Nanobody variants against a Verrucomicrobiota cupin domain-containing protein

Target, a cupin domain-containing protein from Verrucomicrobiota: MNTLLSPTEPGHLSLLAPVATTTHGIVSRAVITTPALRLTLFHFAVGQELSEHTSKARAIVQILTGGCRFTVNGTAHELRAGDLLAMPPRAPHSVFATEAFSMLLTQITEPAATETAAPAATAAPSAR

Starting nanobody: QVQLVESGGGVVQPGRSLRLSCAASGFIDGILEMGWYRQAPGKQRELVARIISKGGRTNYADSVKGRFTISRDNSKNTMYLQMNSLKPEDTAVYYCAAFAINEDGDYPYYWGQGTQVTVSS

Modelled complex:
């Protein structure tokens, strides 16, 4: 298990602790992993990018330091430290480091639909 | 899992050319970027060139700009490094690397075994 925190014991860390100079331009480190949840800490050197891709998980991105251009469903978002971006499952996205930056990625695997969900013939979806 | 296999290294005289190949297999749909890195004796591994999986944007180390060209053949899942005008300073083990999202949602780097390039008279 190569995670920074144990999934079964209490723990803490600073997400803003200094990191060694990246040798690849993008560093990803698993913070914690459970069947339902993944937290990944990224560091990007300026000008690095992730190509457009999708994920089955619902995702939340929190920018910790610096800034980036984060594109979701073809719409670019200029994000800075303190900003949060939410992505529904399967939304295409890409990332470009407009400056050296770090972010925390939270991925949540939502449970499969419960037993036979009937089509919602008369009900509007509820906001919760 | 992604597996990477390099080939094409060898011993050549200064001024000559070599072409390195990197064949990717396994779960290749998650590859976001591929690249070549090198490590000379007693030195740290350094980036040589990279190519983004979509759009084909490339990036080169200053020491190889104008001499080396990275390319992909998507039909063969193979990346190449054309190395022209080789110098003794290019002597190193060359590694293929891929940055990917895997089936578990992690973003690992995958590495090949390395191929030796030696430039000497």
């Amino acid at each position: 298990m190569n995670t920074l925190l144990s999934p079964t014991e209490p723990g803490h860390l600073s997400l803003l602790a200094p990191v060694a100079t990246t040798t690849h331009g993008i560093v990803s480190r698993a913070v914690i992993t459970t069947p339902a949840l993944r937290l990944t800490l990224f560091h990007f050197a300026v000008g690095q990018e992730l190509s457009e891709h999708t994920s089955k998980a619902r995702a939340i991105v929190q920018i910790l330091t610096g800034g980036c251009r984060f594109t979701v469903n073809g719409t670019a978002h200029e994000l800075r430290a303190g900003d949060l971006l939410a992505m529904p499952p399967r939304a295409p996205h890409s990332v470009f480091a407009t400056e050296a930056f770090s972010m925390l990625l939270t991925q949540i695997t939502e449970p499969a639909a419960t037993e036979t969900a009937a089509p919602a013939a008369t009900a509007a979806p509820s906001a919760r | 899992q992604v597996q990477l296999v390099e080939s094409g290294g060898g011993v050549v005289q200064p001024g000559r050319s070599l072409r390195l190949s990197c064949a990717a297999s396994g779960f290749i749909d998650g590859i976001l970027e591929m690249g070549w890195y090198r490590q000379a004796p007693g030195k740290q591994r350094e980036l040589v060139a990279r190519i983004i999986s979509k759009g084909g944007r490339t990036n080169y180390a200053d020491s190889v700009k104008g001499r080396f060209t990275i390319s992909r053949d998507n039909s063969k899942n193979t990346m190449y490094l054309q190395m022209n005008s080789l110098k003794p300073e290019d002597t190193a083990v060359y590694y293929c690397a891929a940055f990917a999202i895997n089936e578990d949602g992690d973003y690992p780097y995958y590495w090949g075994q390395g191929t030796q390039v030696t430039v000497s008279s």

The site spans several strands of the target and the loops around its H24 and S51. In the starting design, the binder's CDR2 lies along a polar stretch from target Q48 to E52, and L32 of CDR1 meets target S51 and H53. CDR3 covers the target's hydrophobic I26, F42, L50 and L105 and reaches its R38. All structures here are computed, so every effect on binding is a prediction rather than a measurement.

The first mutant is I101T in CDR3, where the isoleucine rests against target H53. By the model's reckoning, it is a weaker binder than the starting design, which stays in place. Threonine still touches H53, but its smaller, more polar side chain may cover the ring less well.

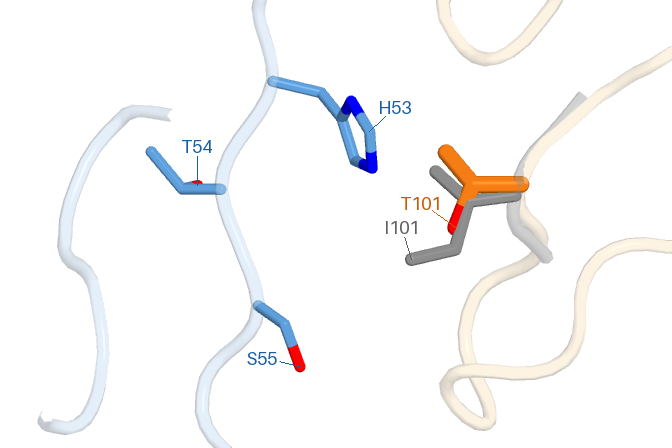
Binder change I101T is shown near target H53, T54 and S55, with the old side chain gray, the new one orange and target residues blue. Only one of the repeated predictions is pictured each time, with dashes for its possible hydrogen bonds; the text goes by what most predictions agree on, which may be fewer bonds.

D104Q+D106P replaces two CDR3 aspartates. Binder D104 hydrogen-bonds to target R38 through its backbone, while D106 lies against that arginine and forms a salt bridge with it. There is reason to expect that the pair makes binding far weaker, and it is dropped. The mutant cannot be placed reliably on the target. Lost charge pairing or a loop constrained by proline could be responsible, but the two changes are not separated here.

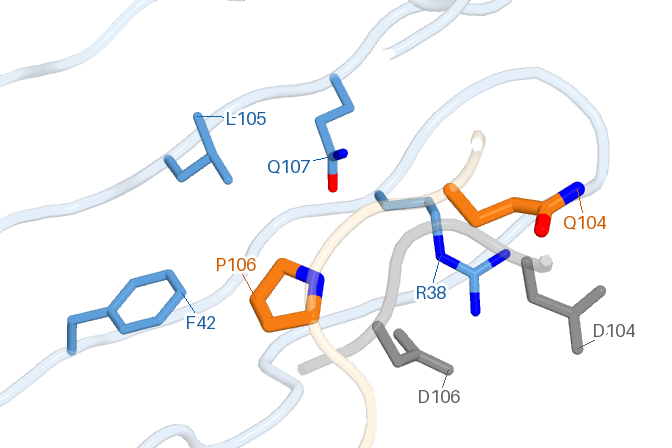
D104Q+D106P is laid onto the earlier design's pose, beside target R38, F42, L105 and Q107.

R50K alters a CDR2 arginine that hydrogen-bonds to the backbone of target H24 and to Q48, against which it also rests. The mutant shows better predicted binding and becomes the best design so far. Lysine keeps the hydrogen bonds and gives up the packing against Q48. Its slimmer tip may fit between these partners more easily than arginine's broad guanidinium group.

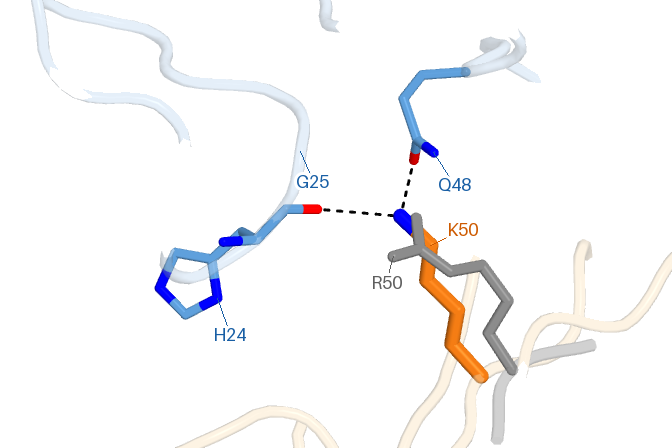
R50K is shown with target H24, G25 and Q48.

K54S+N59F also falls in CDR2. Binder K54 lies against target S51 and E52 and hydrogen-bonds with both, whereas N59 only grazes target Q48. Incorporating the pair is predicted to boost affinity, and both changes are carried forward. S54 preserves the hydrogen bonds, so these need no long side chain, and F59 settles against target H24 and Q48. The added aromatic packing is a plausible source of the gain, although neither change can be credited alone.

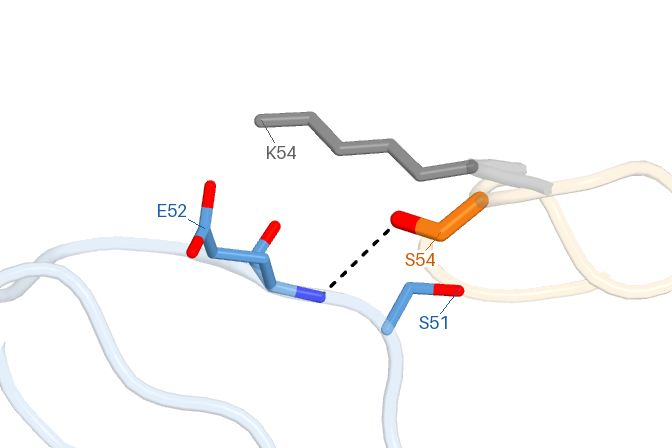
The K54S change is shown with target S51 and E52.

R57Y replaces a CDR2 arginine that at this stage hydrogen-bonds to the backbone of target G47 and forms a salt bridge with E49. The mutant's computed affinity sinks far below that of the best design so far, so R57 stays. No dependable bound arrangement emerges. A neutral, rigid ring is probably a poor substitute for a flexible, positively charged donor beside a backbone carbonyl and a glutamate.

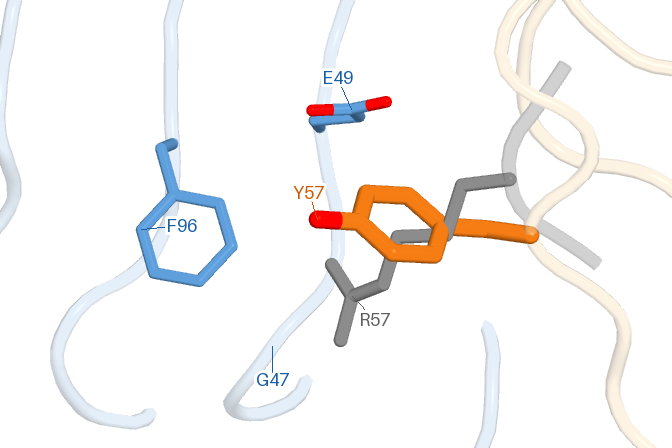
R57Y is shown with target G47, E49 and F96.

G55S adds a side chain at a CDR2 position that has no lasting contact with the target. The binder bearing it is expected to stick better than the best design so far, and takes its place. S55 hydrogen-bonds to target E49, and neighboring binder S54 gains a hydrogen bond to target S51. The small hydroxyl seems well suited to this polar edge, and replacing glycine may also steady the loop.

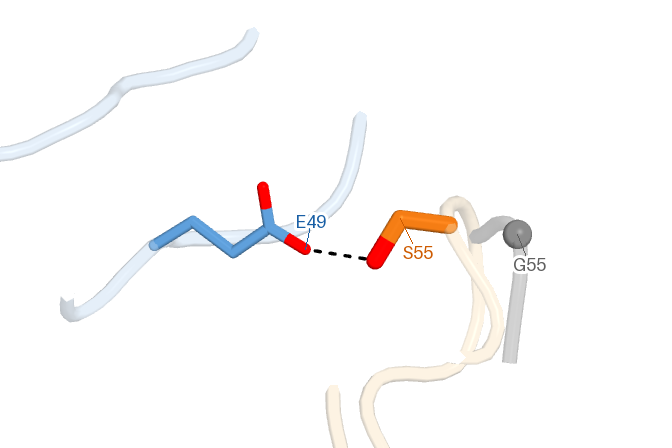
G55S is shown with target E49.

F59Y puts a hydroxyl on the binder ring that lies against target H24 and Q48. By the model's reckoning, this mutant is about as good a binder as the best design so far, and F59 is retained. Tyrosine instead contacts target G47 and hydrogen-bonds to its backbone, while binder R57 loses its own bond there. The result looks like an even exchange of contacts.

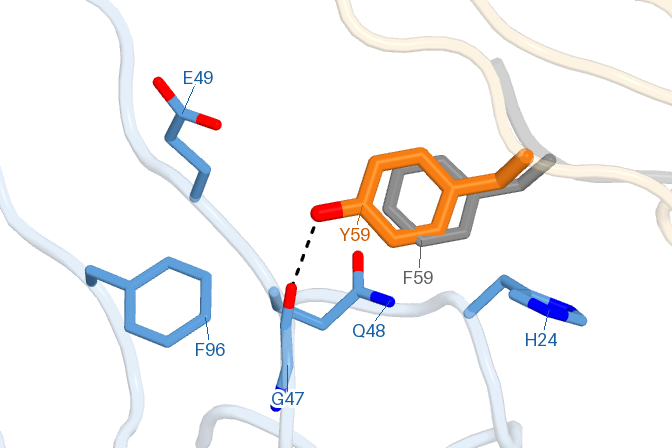
F59Y is shown with target H24, G47, Q48, E49 and F96.

E33N+Y109V combines changes in CDR1 and CDR3. Binder E33 only brushes target I26 and E49, and Y109 has similarly faint contact with I26. There is reason to expect much weaker binding, and neither change is kept. V109 packs against target I26 and L50, and N33 has no persistent partner. The binder shifts, however, and its K50, S55 and R57 lose their hydrogen bonds to target H24, E49 and G47, respectively. The local gain in packing apparently cannot offset the disturbance to CDR2, and either change could cause the shift.

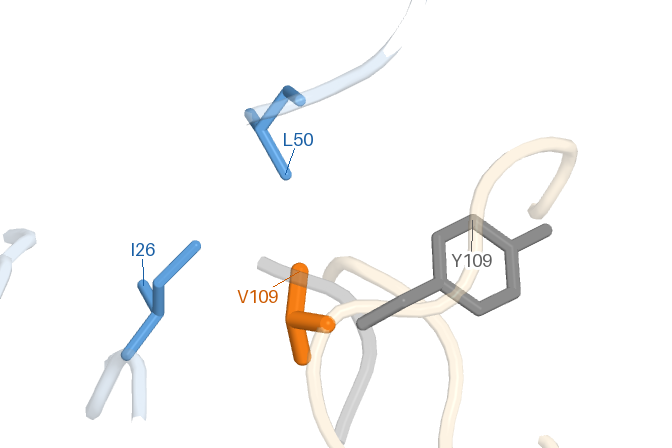
The Y109V change is shown with target I26 and L50, with the old binder laid onto the new pose.

F99I removes a CDR3 ring that sits on target I26 and L50. The mutant shows far poorer binding in the model, so F99 remains. Isoleucine reaches I26 but not L50. Binder Y107 now contacts L50 and loses its backbone hydrogen bond to target S28. This suggests that phenylalanine both fills the hydrophobic patch and helps hold the rest of CDR3 in position.

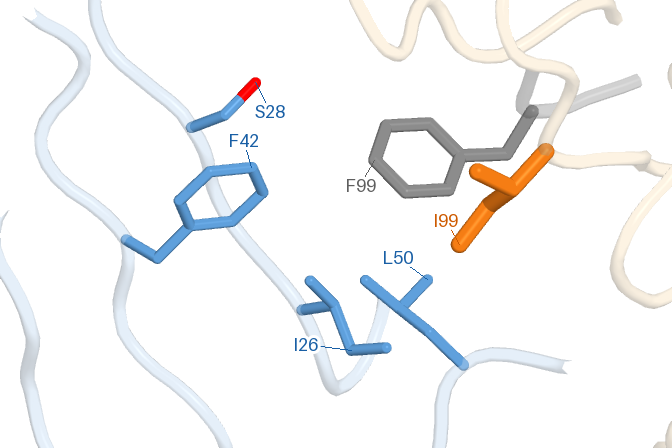
F99I is shown with target I26, S28, F42 and L50.

L32I swaps a CDR1 leucine for its isomer. The leucine nestles against target L50, S51 and H53, and its backbone hydrogen-bonds to S51. Incorporating the change is predicted to reduce affinity sharply, and it is set aside. Isoleucine keeps the same partners, but binder K50 loses its hydrogen bond to target H24, and binder S54 loses its bonding to target S51. Branching closer to the backbone may push the adjacent CDR2 out of alignment.

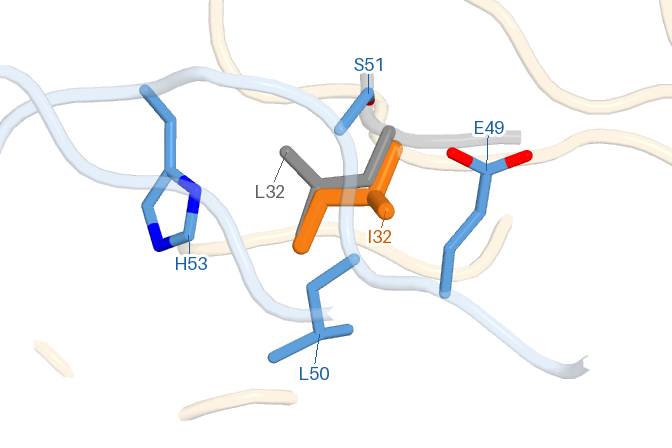
L32I is shown with target E49, L50, S51 and H53.

I101T+Y109R alters the CDR3 residues that rest on target H53 and skim target I26, respectively. The mutant's modeled affinity falls far below that of the best design so far, and it is discarded. T101 only grazes target H53 and T54, R109 finds no stable contact, and binder F99 comes away from target I26. I101T was unfavorable alone in the starting design, and a charge near the hydrophobic patch may add to the cost, though Y109R is not tested separately.

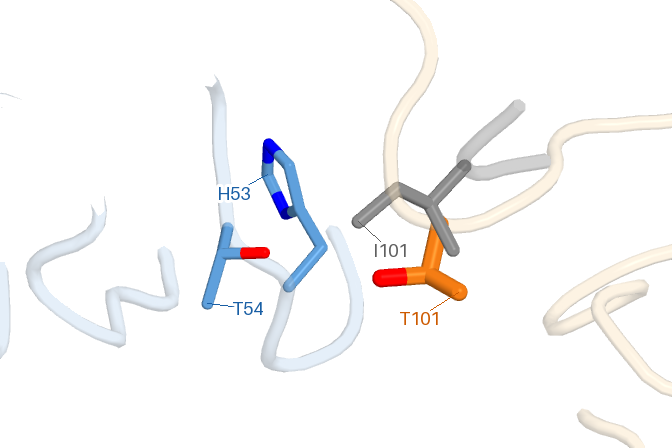
The I101T change is shown with target H53 and T54, with the old binder laid onto the new pose.

R57F returns to the CDR2 arginine, whose contact is now a hydrogen bond to the backbone of target G47. The binder bearing it is expected to stick less well than the best design so far, so arginine is kept. Phenylalanine makes only marginal contact with target E49. Its ring cannot donate a hydrogen bond, which probably accounts for some of the loss.

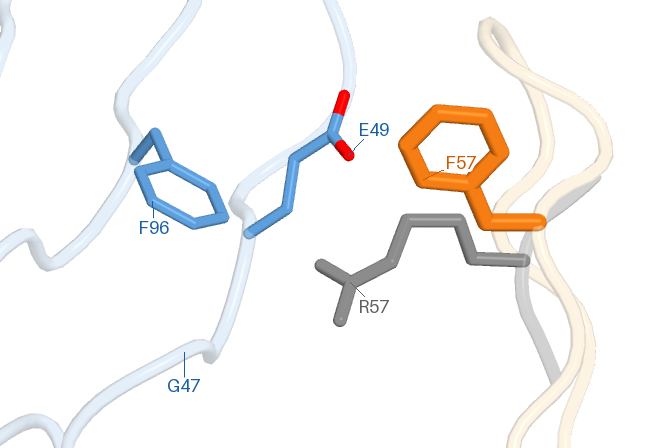
R57F is shown with target G47, E49 and F96.

K50R restores the starting residue where the binder's lysine leans on target H24 and hydrogen-bonds to its backbone and to target Q48. By the model's reckoning, the mutant is a weaker binder than the best design so far, and K50 stays. Arginine holds on to Q48 but loses H24. Both directions of this swap thus favor lysine, probably through shape, since the charge is the same.

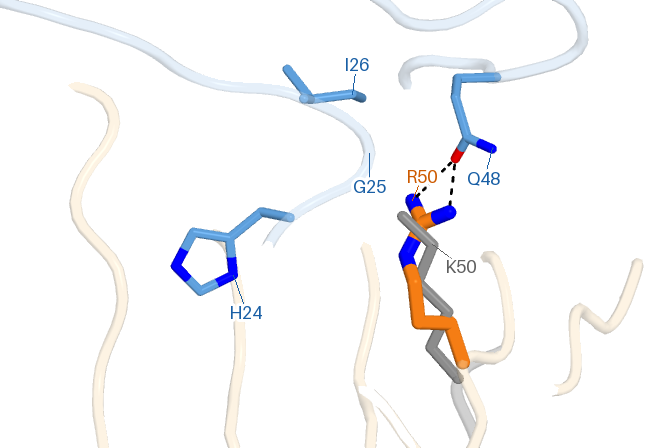
K50R is shown with target H24, G25, I26 and Q48.

S53N+R57D changes two CDR2 residues. The backbone of binder S53 hydrogen-bonds to target S51, and R57 bonds to the backbone of target G47. There is reason to expect that the pair weakens binding greatly, and it is not carried forward. The model gives no trustworthy placement for this mutant. Repulsion between D57 and target E49 would be a reasonable explanation, but a contribution from N53 cannot be excluded.

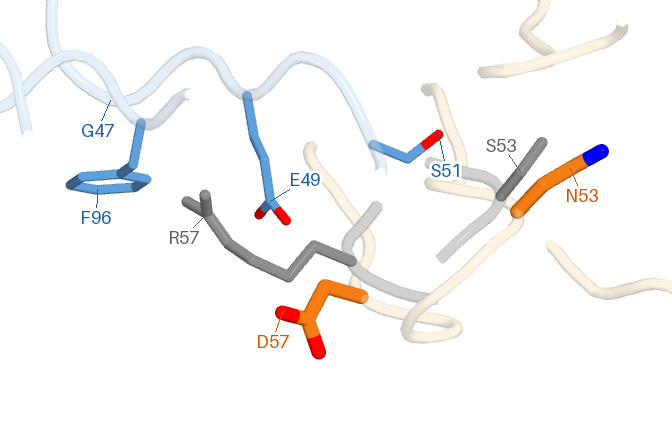
S53N+R57D is shown with target G47, E49, S51 and F96.

D104S removes the charge from the CDR3 residue whose backbone hydrogen-bonds to target R38. The mutant shows essentially unchanged predicted binding, and D104 is left in place. Serine makes the same backbone bond, and binder Y60 gains a backbone hydrogen bond to target H24 without evident benefit. The charge at 104 appears dispensable, which casts suspicion on D106P in the earlier pair without proving its role.

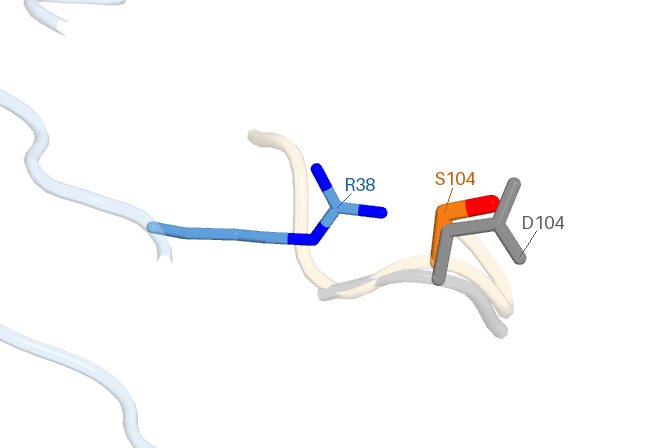
D104S is shown with target R38.

S53V puts a branched, nonpolar side chain on the CDR2 residue whose backbone hydrogen-bonds to target S51. Incorporating it is predicted to leave affinity about the same, and S53 is retained. Valine keeps the bond, and the position probably tolerates the swap because the contact runs through the main chain.

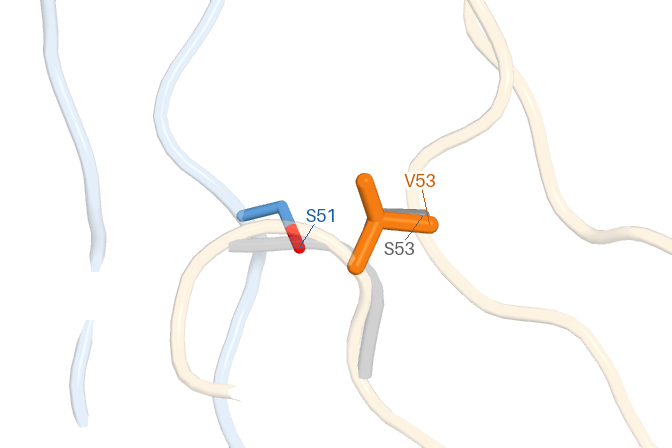
S53V is shown with target S51.

The best design overall carries R50K+K54S+G55S+N59F. It is predicted to bind far better than the starting design, and its interface is modeled with confidence.

Final nanobody: QVQLVESGGGVVQPGRSLRLSCAASGFIDGILEMGWYRQAPGKQRELVAKIISSSGRTFYADSVKGRFTISRDNSKNTMYLQMNSLKPEDTAVYYCAAFAINEDGDYPYYWGQGTQVTVSS

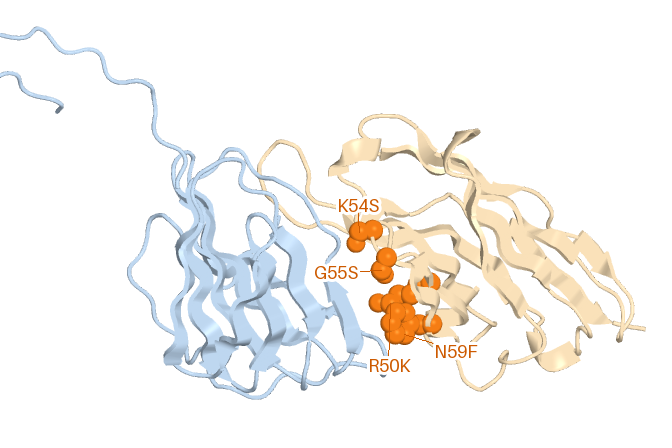
The whole final complex is shown with the target pale blue, the binder pale orange and the side chains that differ from the start as orange spheres.

Along the target's polar edge, the predictions favor a CDR2 with well-fitted hydrogen-bonding side chains: lysine at 50 for target H24 and Q48, serine at 55 for target E49, and arginine at 57 for the backbone of target G47. Serine at binder position 54 and phenylalanine at 59 are favored as a pair, with tyrosine about as good at 59.

Over target I26, L50 and H53, they favor hydrophobic side chains of particular shapes, namely leucine at binder position 32, phenylalanine at 99 and isoleucine at 101. The modeled interface also rests on binder D106 pairing with target R38, the backbone of binder G105 bonding to target Q107, and binder Y107 lying against target F42, H53 and L105, although none of these is varied alone.

Binder positions 53 and 104, which contact the target through their backbones, accept valine and serine, respectively. The predictions argue against an aromatic residue at 57 and probably an acidic one, arginine at 50, isoleucine at 32, and smaller side chains at 99 or 101. They also disfavor the paired changes that replace D106 or Y109. Even a conservative change that keeps its own contacts can be costly in the model when hydrogen bonds elsewhere in the interface are lost.